User: My binder covers a patch of the UPF0102 protein VN12_16035, from Pirellula sp. SH-Sr6A, where helical tryptophans and hydrophobic strands lie among charged residues.

Target: MRTTTRRMETTKHKGRWQSIQTSLRRSCTPTAWLDPLWSGWVRFQLSRPYPPPYPNESVGAFGERLAAVYLERKGYFILERSFRTKTGEIDLIAVWKRRLLVFVEVKTGERATPAGEGPSDRVDDRKQKKITDTALRYMKQHRLFGTSGRADVIEVVLEPEIGKGPTFRHFESAFQAAGQFQMFS

Starting 67-residue minibinder: MSDDDADDNLAYALAMFFSFLASVRRDLARADDVDDDDREAFSRRLRFHMNILRPILAQIARELRRR

The predicted pose of the binder on its target:
Amino acid sequence: MRTTTRRMETTKHKGRWQSIQTSLRRSCTPTAWLDPLWSGWVRFQLSRPYPPPYPNESVGAFGERLAAVYLERKGYFILERSFRTKTGEIDLIAVWKRRLLVFVEVKTGERATPAGEGPSDRVDDRKQKKITDTALRYMKQHRLFGTSGRADVIEVVLEPEIGKGPTFRHFESAFQAAGQFQMFS
Amino acid sequence: MSDDDADDNLAYALAMFFSFLASVRRDLARADDVDDDDREAFSRRLRFHMNILRPILAQIARELRRR
Repeated sequence: MRTTTRRMETTKHKGRWQSIQTSLRRSCTPTAWLDPLWSGWVRFQLSRPYPPPYPNESVGAFGERLAAVYLERKGYFILERSFRTKTGEIDLIAVWKRRLLVFVEVKTGERATPAGEGPSDRVDDRKQKKITDTALRYMKQHRLFGTSGRADVIEVVLEPEIGKGPTFRHFESAFQAAGQFQMFS
Repeated sequence: MSDDDADDNLAYALAMFFSFLASVRRDLARADDVDDDDREAFSRRLRFHMNILRPILAQIARELRRR
């Protein structure tokens, strides 16, 4: 934990915010300091190793948390973690470029899935339908129509070797969510 | 978990909130300059930016309750 951030290692305090703000004050517009705060968060995430598991954390929960960090490093906003309804669950819900909803299935293991054919090799049709139905319910519940949705798969491969971080295979648009993420109500 | 993790989660949610709030402000600042042909797409984007604030606020509230 202390090796993941230089500023956290120097003292116990809430200084992470000030460090982010300081590195980003050079923005060009009055609203850019909000954007620089986000950019600084991404650079901060890139400057540290991936976190270790919590005590008693399941492999699946750990993999989901690692995938969230992976997405944050790429500039995604994570809206929801472990979103559940009566009809299904979605591991992560994120926003890309402030307008694309991304619904993420996380697959965690100690070996990469062999190079396979298309998205169906990673999520079966029944699971794809459950994710799609749950995603549409989330969008309706929050009135997030007016954008497209995208369904992604992230494979998190946990390396057994000490000092090796996890590796990720990110399959954007891994399956077609019944073609219905286009949204006008 | 740790106090540092809780602070990080709250800080993250606040950064998200202000980032999307800035998007709403930019949209409103240019609303008068949007061509009629683009107005429907503009309105959809503005509505999305406004509506996304709700789940972000829920996230902030959850993090505050953990303290």

Reply: The binder's first helix lies against target Trp41, Phe77 and Arg98, and its second against Leu79, Val95 and Leu144. All structures and outcomes here are computed predictions, untested by experiment.

User: On the binder, Tyr12 touches target Trp41, Glu72 and Ile78, Phe18 touches Leu34, and Arg62 pairs with Glu80. Do leucine in place of Tyr12, tyrosine in place of Phe18 and lysine in place of Arg62 make a stronger partner?

Reply: No, a far weaker one is predicted, with no reliable placement. Leucine cannot make tyrosine's hydrogen bond to the target's Ile78 backbone, which may contribute.

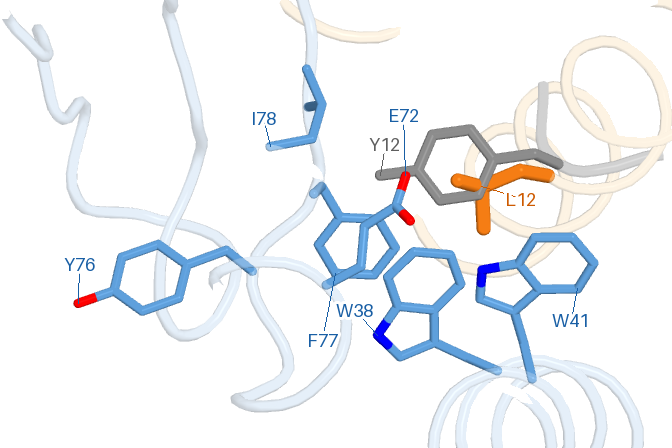
Leucine (orange) in place of Tyr12 (gray) is overlaid on the earlier pose, near target Trp41 and Ile78 (blue). Throughout, dashed lines are the polar contacts of just the one model drawn; the text goes by what most predictions agree on, which may be fewer bonds.

User: Back at the start, describe the affinity change with arginine in place of both Tyr12 and Asn51, and isoleucine in place of Pro55. The latter two touch target Arg143 and His142, respectively.

Reply: Predicted affinity rises, making this the best design so far. Arg12 lies against target Trp38 and Trp41 and forms a salt bridge with Glu72, plausibly suiting an aromatic, acidic site. Arg51 keeps a hydrogen bond to the target's Arg143 backbone and adds Leu144, while Ile55 meets His142.

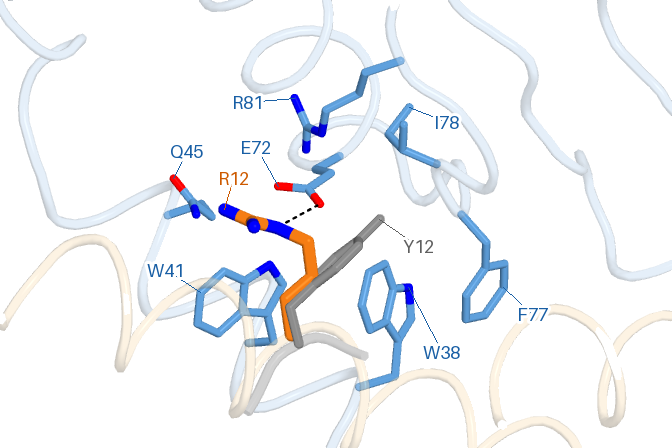
Arginine replaces Tyr12 near target Trp38, Trp41 and Glu72.

User: Building on that, would proline in place of Met1, arginine in place of Ala15 and phenylalanine in place of Met16 destabilise the complex? Met1 touches target Tyr54, Ala15 touches Leu37 and Trp38, and Met16 touches Trp38 and Phe77.

Reply: Yes, severe destabilisation is predicted. No dependable pose emerges, so contacts cannot explain why.

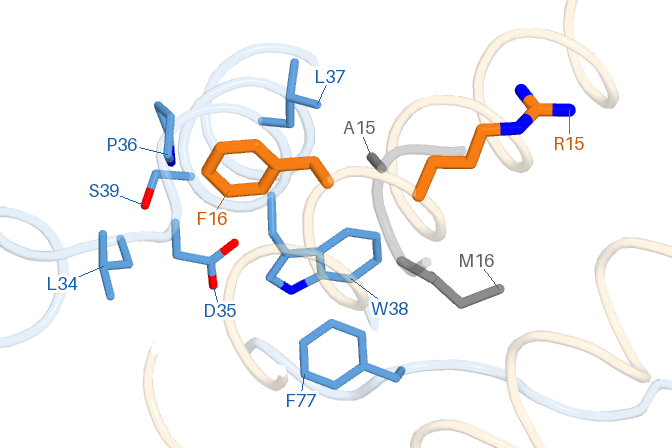
Phe16 and Arg15 are overlaid on the earlier pose, near target Leu37, Trp38 and Phe77.

User: How well does it bind with isoleucine in place of Met1, alanine in place of Asp8 and valine in place of Ala15? Asp8 touches target Trp41 and pairs with Arg48.

Reply: About as well as before, by prediction, so the candidate is dropped. Val15 adds target Trp41, perhaps offsetting the lost salt bridge and Ile1's separation from Tyr54.

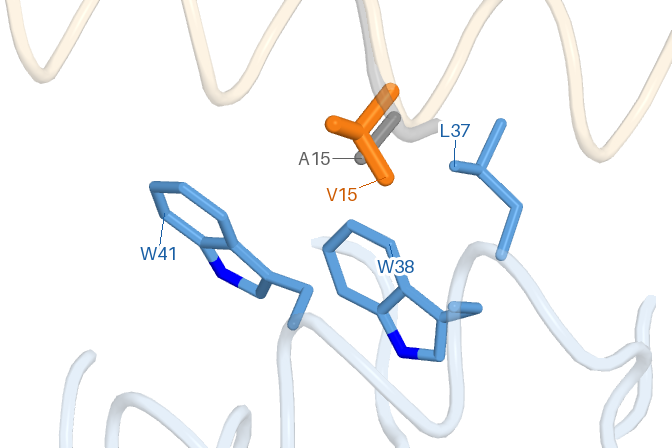
Valine replaces Ala15 near target Leu37, Trp38 and Trp41.

User: Binder Phe48 nestles among target Val95, Arg98, Arg99, Leu101, Leu144 and Thr147. What would you anticipate from arginine in place of Phe48, glutamate in place of Ala15 and valine in place of Arg51?

Reply: A steep predicted decline, without a convincing pose. Placing charges against hydrophobic surfaces may be costly.

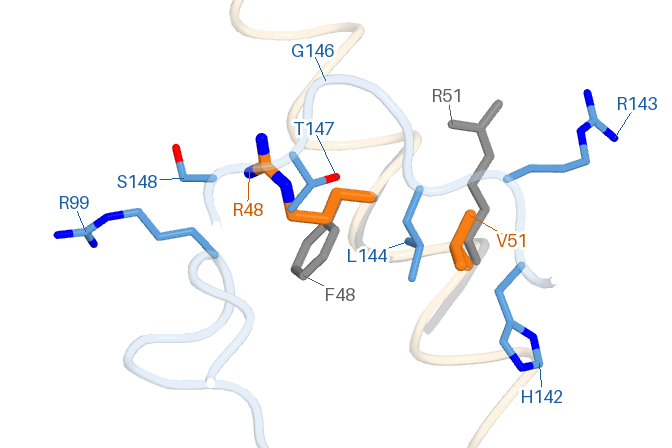
Arg48 and Val51 are overlaid on the earlier pose, near target Arg99 and Leu144.

User: I'm planning tryptophan in place of Asp5, valine in place of Ala11 and glutamate in place of Phe48. Asp5 hydrogen-bonds to target Tyr54, and Ala11 grazes Trp41. What happens?

Reply: Predicted binding decreases sharply, and the binder shifts. Glu48 hydrogen-bonds to target Thr147 but leaves Val95, Leu101 and Leu144, probably because a carboxylate suits them poorly.

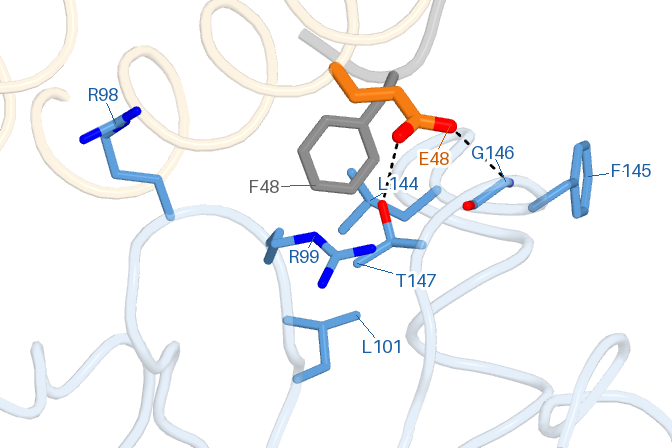
Glutamate replaces Phe48 near target Leu101, Leu144 and Thr147.

User: Do methionine in place of Ala11, valine in place of Phe48 and phenylalanine in place of Arg51 give the target a stronger partner?

Reply: No, a much weaker one is expected, with no settled placement. Valine is hydrophobic but may be too small to fill the ring's space.

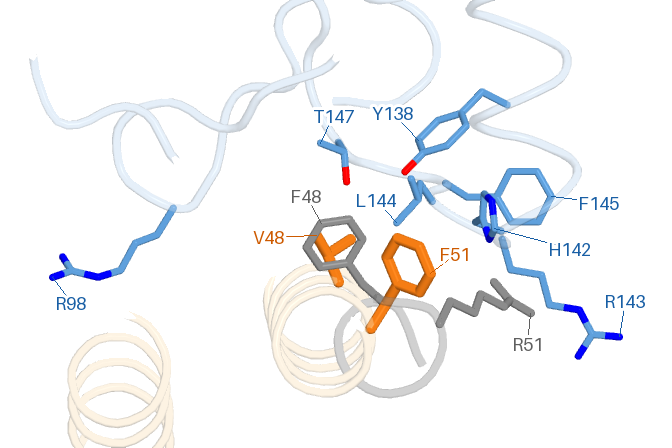
Val48 and Phe51 appear with target Arg143, Leu144 and Thr147.

User: Binder Ser19 hydrogen-bonds to target Asp35 and Arg98, Phe20 touches Phe77, Val95 and Arg98, and His49 bonds to Arg98's backbone. Describe the effect of valine in place of Ser19, threonine in place of Phe20 and leucine in place of His49.

Reply: Predicted affinity falls steeply, and the pose is uncertain. Valine and leucine side chains cannot supply those hydrogen bonds, a possible cause.

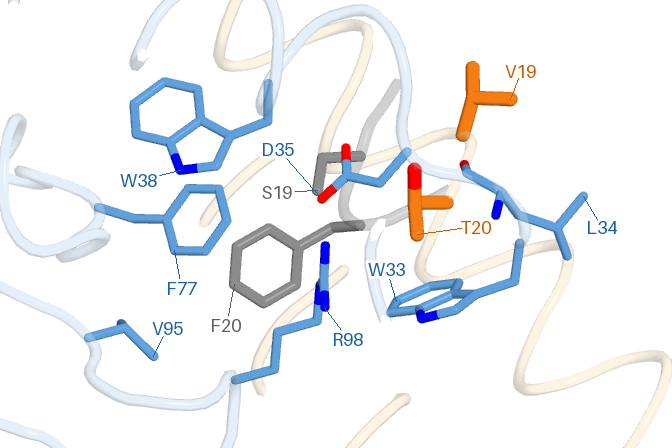
Thr20 and Val19 are overlaid on the earlier pose, near target Asp35, Phe77 and Arg98.

User: Would leucine in place of Ala11, isoleucine in place of Arg12 and proline in place of Arg26, which touches target Leu34, destabilise the complex?

Reply: Yes, greatly, according to the prediction. The binder shifts, and Ile12 meets target Phe44 instead of the tryptophans and Glu72. Proline may also disturb the first helix.

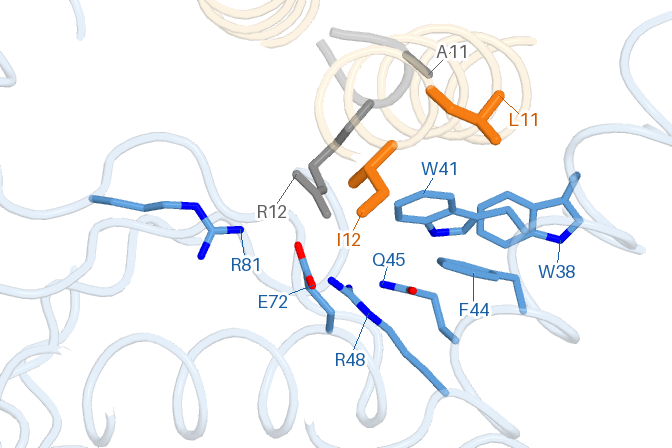
Ile12 and Leu11 appear with target Trp41, Phe44 and Glu72.

User: How well does it bind with isoleucine in place of Met16 and tyrosine in place of both His49 and Arg51?

Reply: Far less well, as modelled. In a shifted pose, Tyr51 hydrogen-bonds to target Tyr138 and His142. That apparently cannot repay losing the bonds to the target's Arg98 and Arg143 backbones and position 16's contact with Trp38.

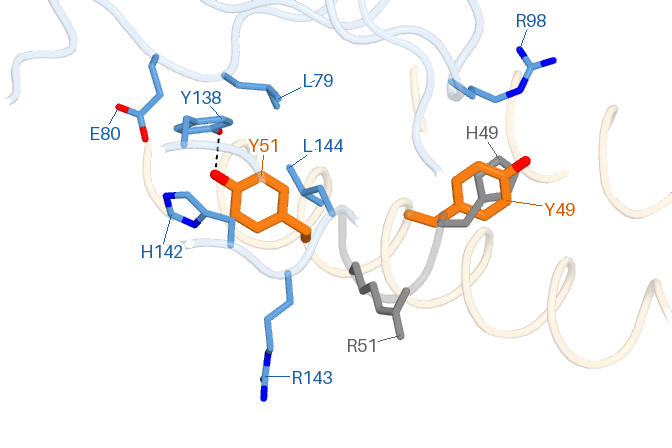
Tyr51 and Tyr49 appear with target Arg98, Tyr138 and His142.

User: What would you anticipate from methionine in place of Phe20, glutamine in place of His49 and tryptophan in place of Arg51?

Reply: A large predicted decline. All three original residues touch target Arg98 or Arg143, but without a trustworthy pose the cause stays unclear.

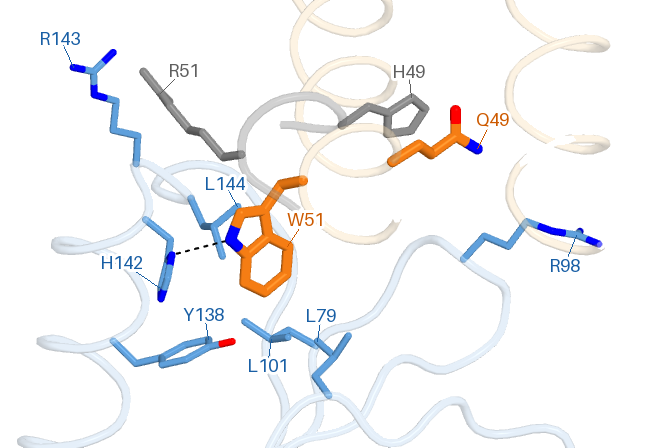
Trp51 and Gln49 appear with target Arg98 and Arg143.

User: I'm planning methionine in place of Asp5, valine in place of Arg12 and tryptophan in place of Met16. What happens?

Reply: Predicted binding decreases greatly. Trp16 adds target Tyr76, but Met5 loses the hydrogen bond to Tyr54 and Val12 makes no lasting contact. Valine is probably too short to reach.

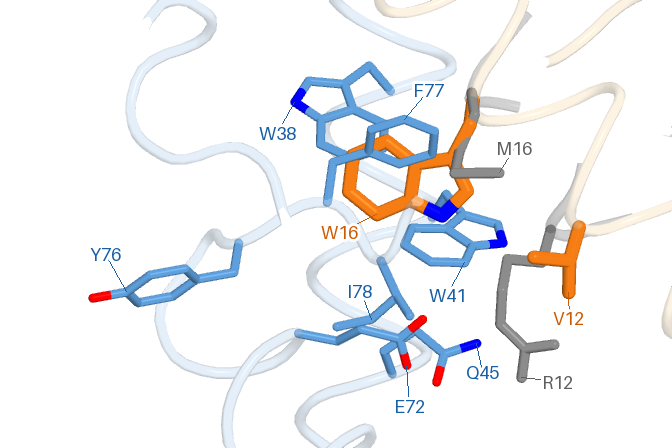
Trp16 and Val12 appear with target Trp38, Tyr76 and Phe77.

User: Do glutamate in place of Asn9, which has no regular contact, phenylalanine in place of Met16 and leucine in place of Phe20 make a stronger partner?

Reply: Yes, a stronger one is predicted, and it becomes the best design so far. Glu9 pairs with target Arg81, possibly easing that residue's repulsion of binder Arg12. Phe16 reaches target Val95, while Leu20 keeps only Arg98. Phe16 also appeared in an unsuccessful candidate, so its neighbours may matter.

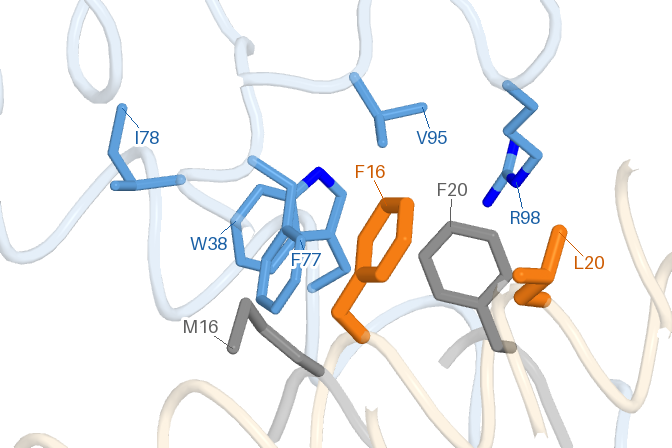
Phe16 and Leu20 appear with target Trp38, Phe77, Val95 and Arg98.

User: From there, describe the effect of glutamate in place of Asp8, lysine in place of Ala13, which grazes target Phe77, and arginine in place of Ala15.

Reply: Predicted affinity rises, and all three mutations carry forward. Glu8 keeps the salt bridge to target Arg48 and touches Phe44, while Lys13 only brushes Phe77. Arg15 hydrogen-bonds to the target's Leu37 backbone and lies against Trp41. That may help, though Arg15 fared badly alongside different mutations.

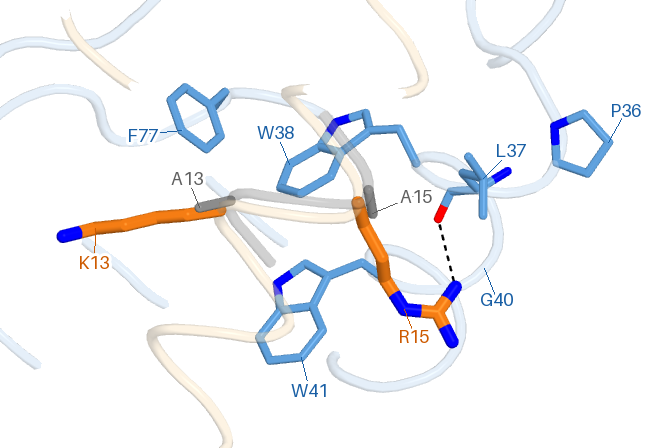
Arg15 and Lys13 appear with target Leu37, Trp41 and Phe77.

User: Binder Ser23 hydrogen-bonds to target Arg98, Arg26 sits near that same positive charge, and Ile52 touches Leu79. Would aspartate in place of Ser23, isoleucine in place of Arg26 and valine in place of Ile52 destabilise the complex?

Reply: No, predicted stability stays about the same, and the best design so far stands. Asp23 forms a salt bridge with target Arg98, perhaps balanced by Val52's looser contact with Leu79.

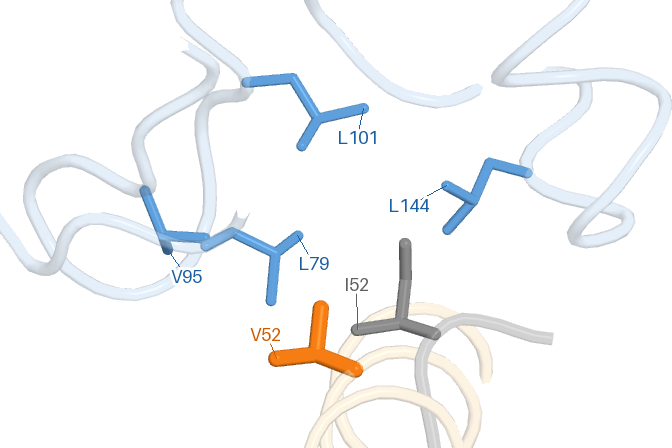
Valine replaces Ile52 near target Leu79 and Val95.

User: How well does it bind with valine in place of Phe16, glutamine in place of Arg51 and lysine in place of Phe42, which has no consistent target contact?

Reply: Much less well, by prediction. Val16 still touches target Trp38 and Phe77, but binder Arg12 loses both, and Gln51 lacks the bond to the target's Arg143 backbone. Either loss could matter. Lys42 remains off the interface.

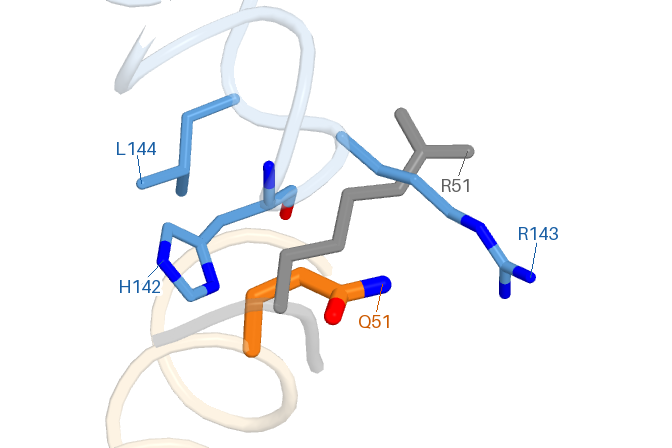
Glutamine replaces Arg51 near target Arg143 and Leu144.

User: What would you anticipate from proline in place of Met1, aspartate in place of Ser23 and phenylalanine in place of Leu64? Met1 now only brushes target Tyr54, and Leu64 has no lasting contact.

Reply: Essentially no predicted change, so these are not kept. Pro1 and Phe64 do not engage the target, and Asp23 again pairs with target Arg98, perhaps merely trading one polar contact for another.

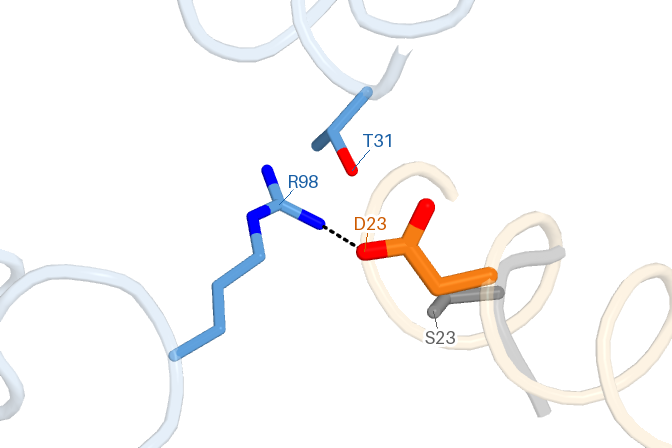
Aspartate replaces Ser23 near target Thr31 and Arg98.

User: Which design is best overall?

Reply: The one that adds Glu8, Glu9, Arg12, Lys13, Arg15, Phe16, Leu20, Arg51 and Ile55. It is predicted to bind far better than the start, with a confidently modelled interface.

Its sequence: MSDDDADEELARKLRFFFSLLASVRRDLARADDVDDDDREAFSRRLRFHMRILRIILAQIARELRRR

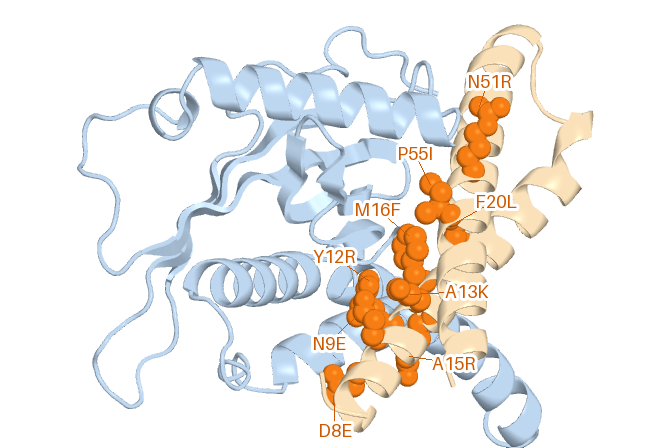
The final complex shows the target in pale blue, the binder in pale orange and changed side chains as orange spheres.

User: What does this target want from a binder?

Reply: Mutations came in groups, so individual roles are inferred. On the first helix, the predictions favor arginines at 12 and 15 against target Trp41, with Arg12 also reaching Glu72. They favor acids at 8 and 9 facing target Arg48 and Arg81, phenylalanine at 16 against Trp38 and Phe77 with leucine at 20, and serine at 19 bonding to target Asp35 and Arg98.

On the second helix, they favor Phe48 among target Val95, Leu101 and Leu144, His49 and Arg51 bonding to the target's backbone, and isoleucines at 52, 55 and 56 over target Leu79. They disfavor branched aliphatic residues at 12 or 16, charged or small ones at 48, and giving up the hydrogen bonds that 49 and 51 make to the target's backbone.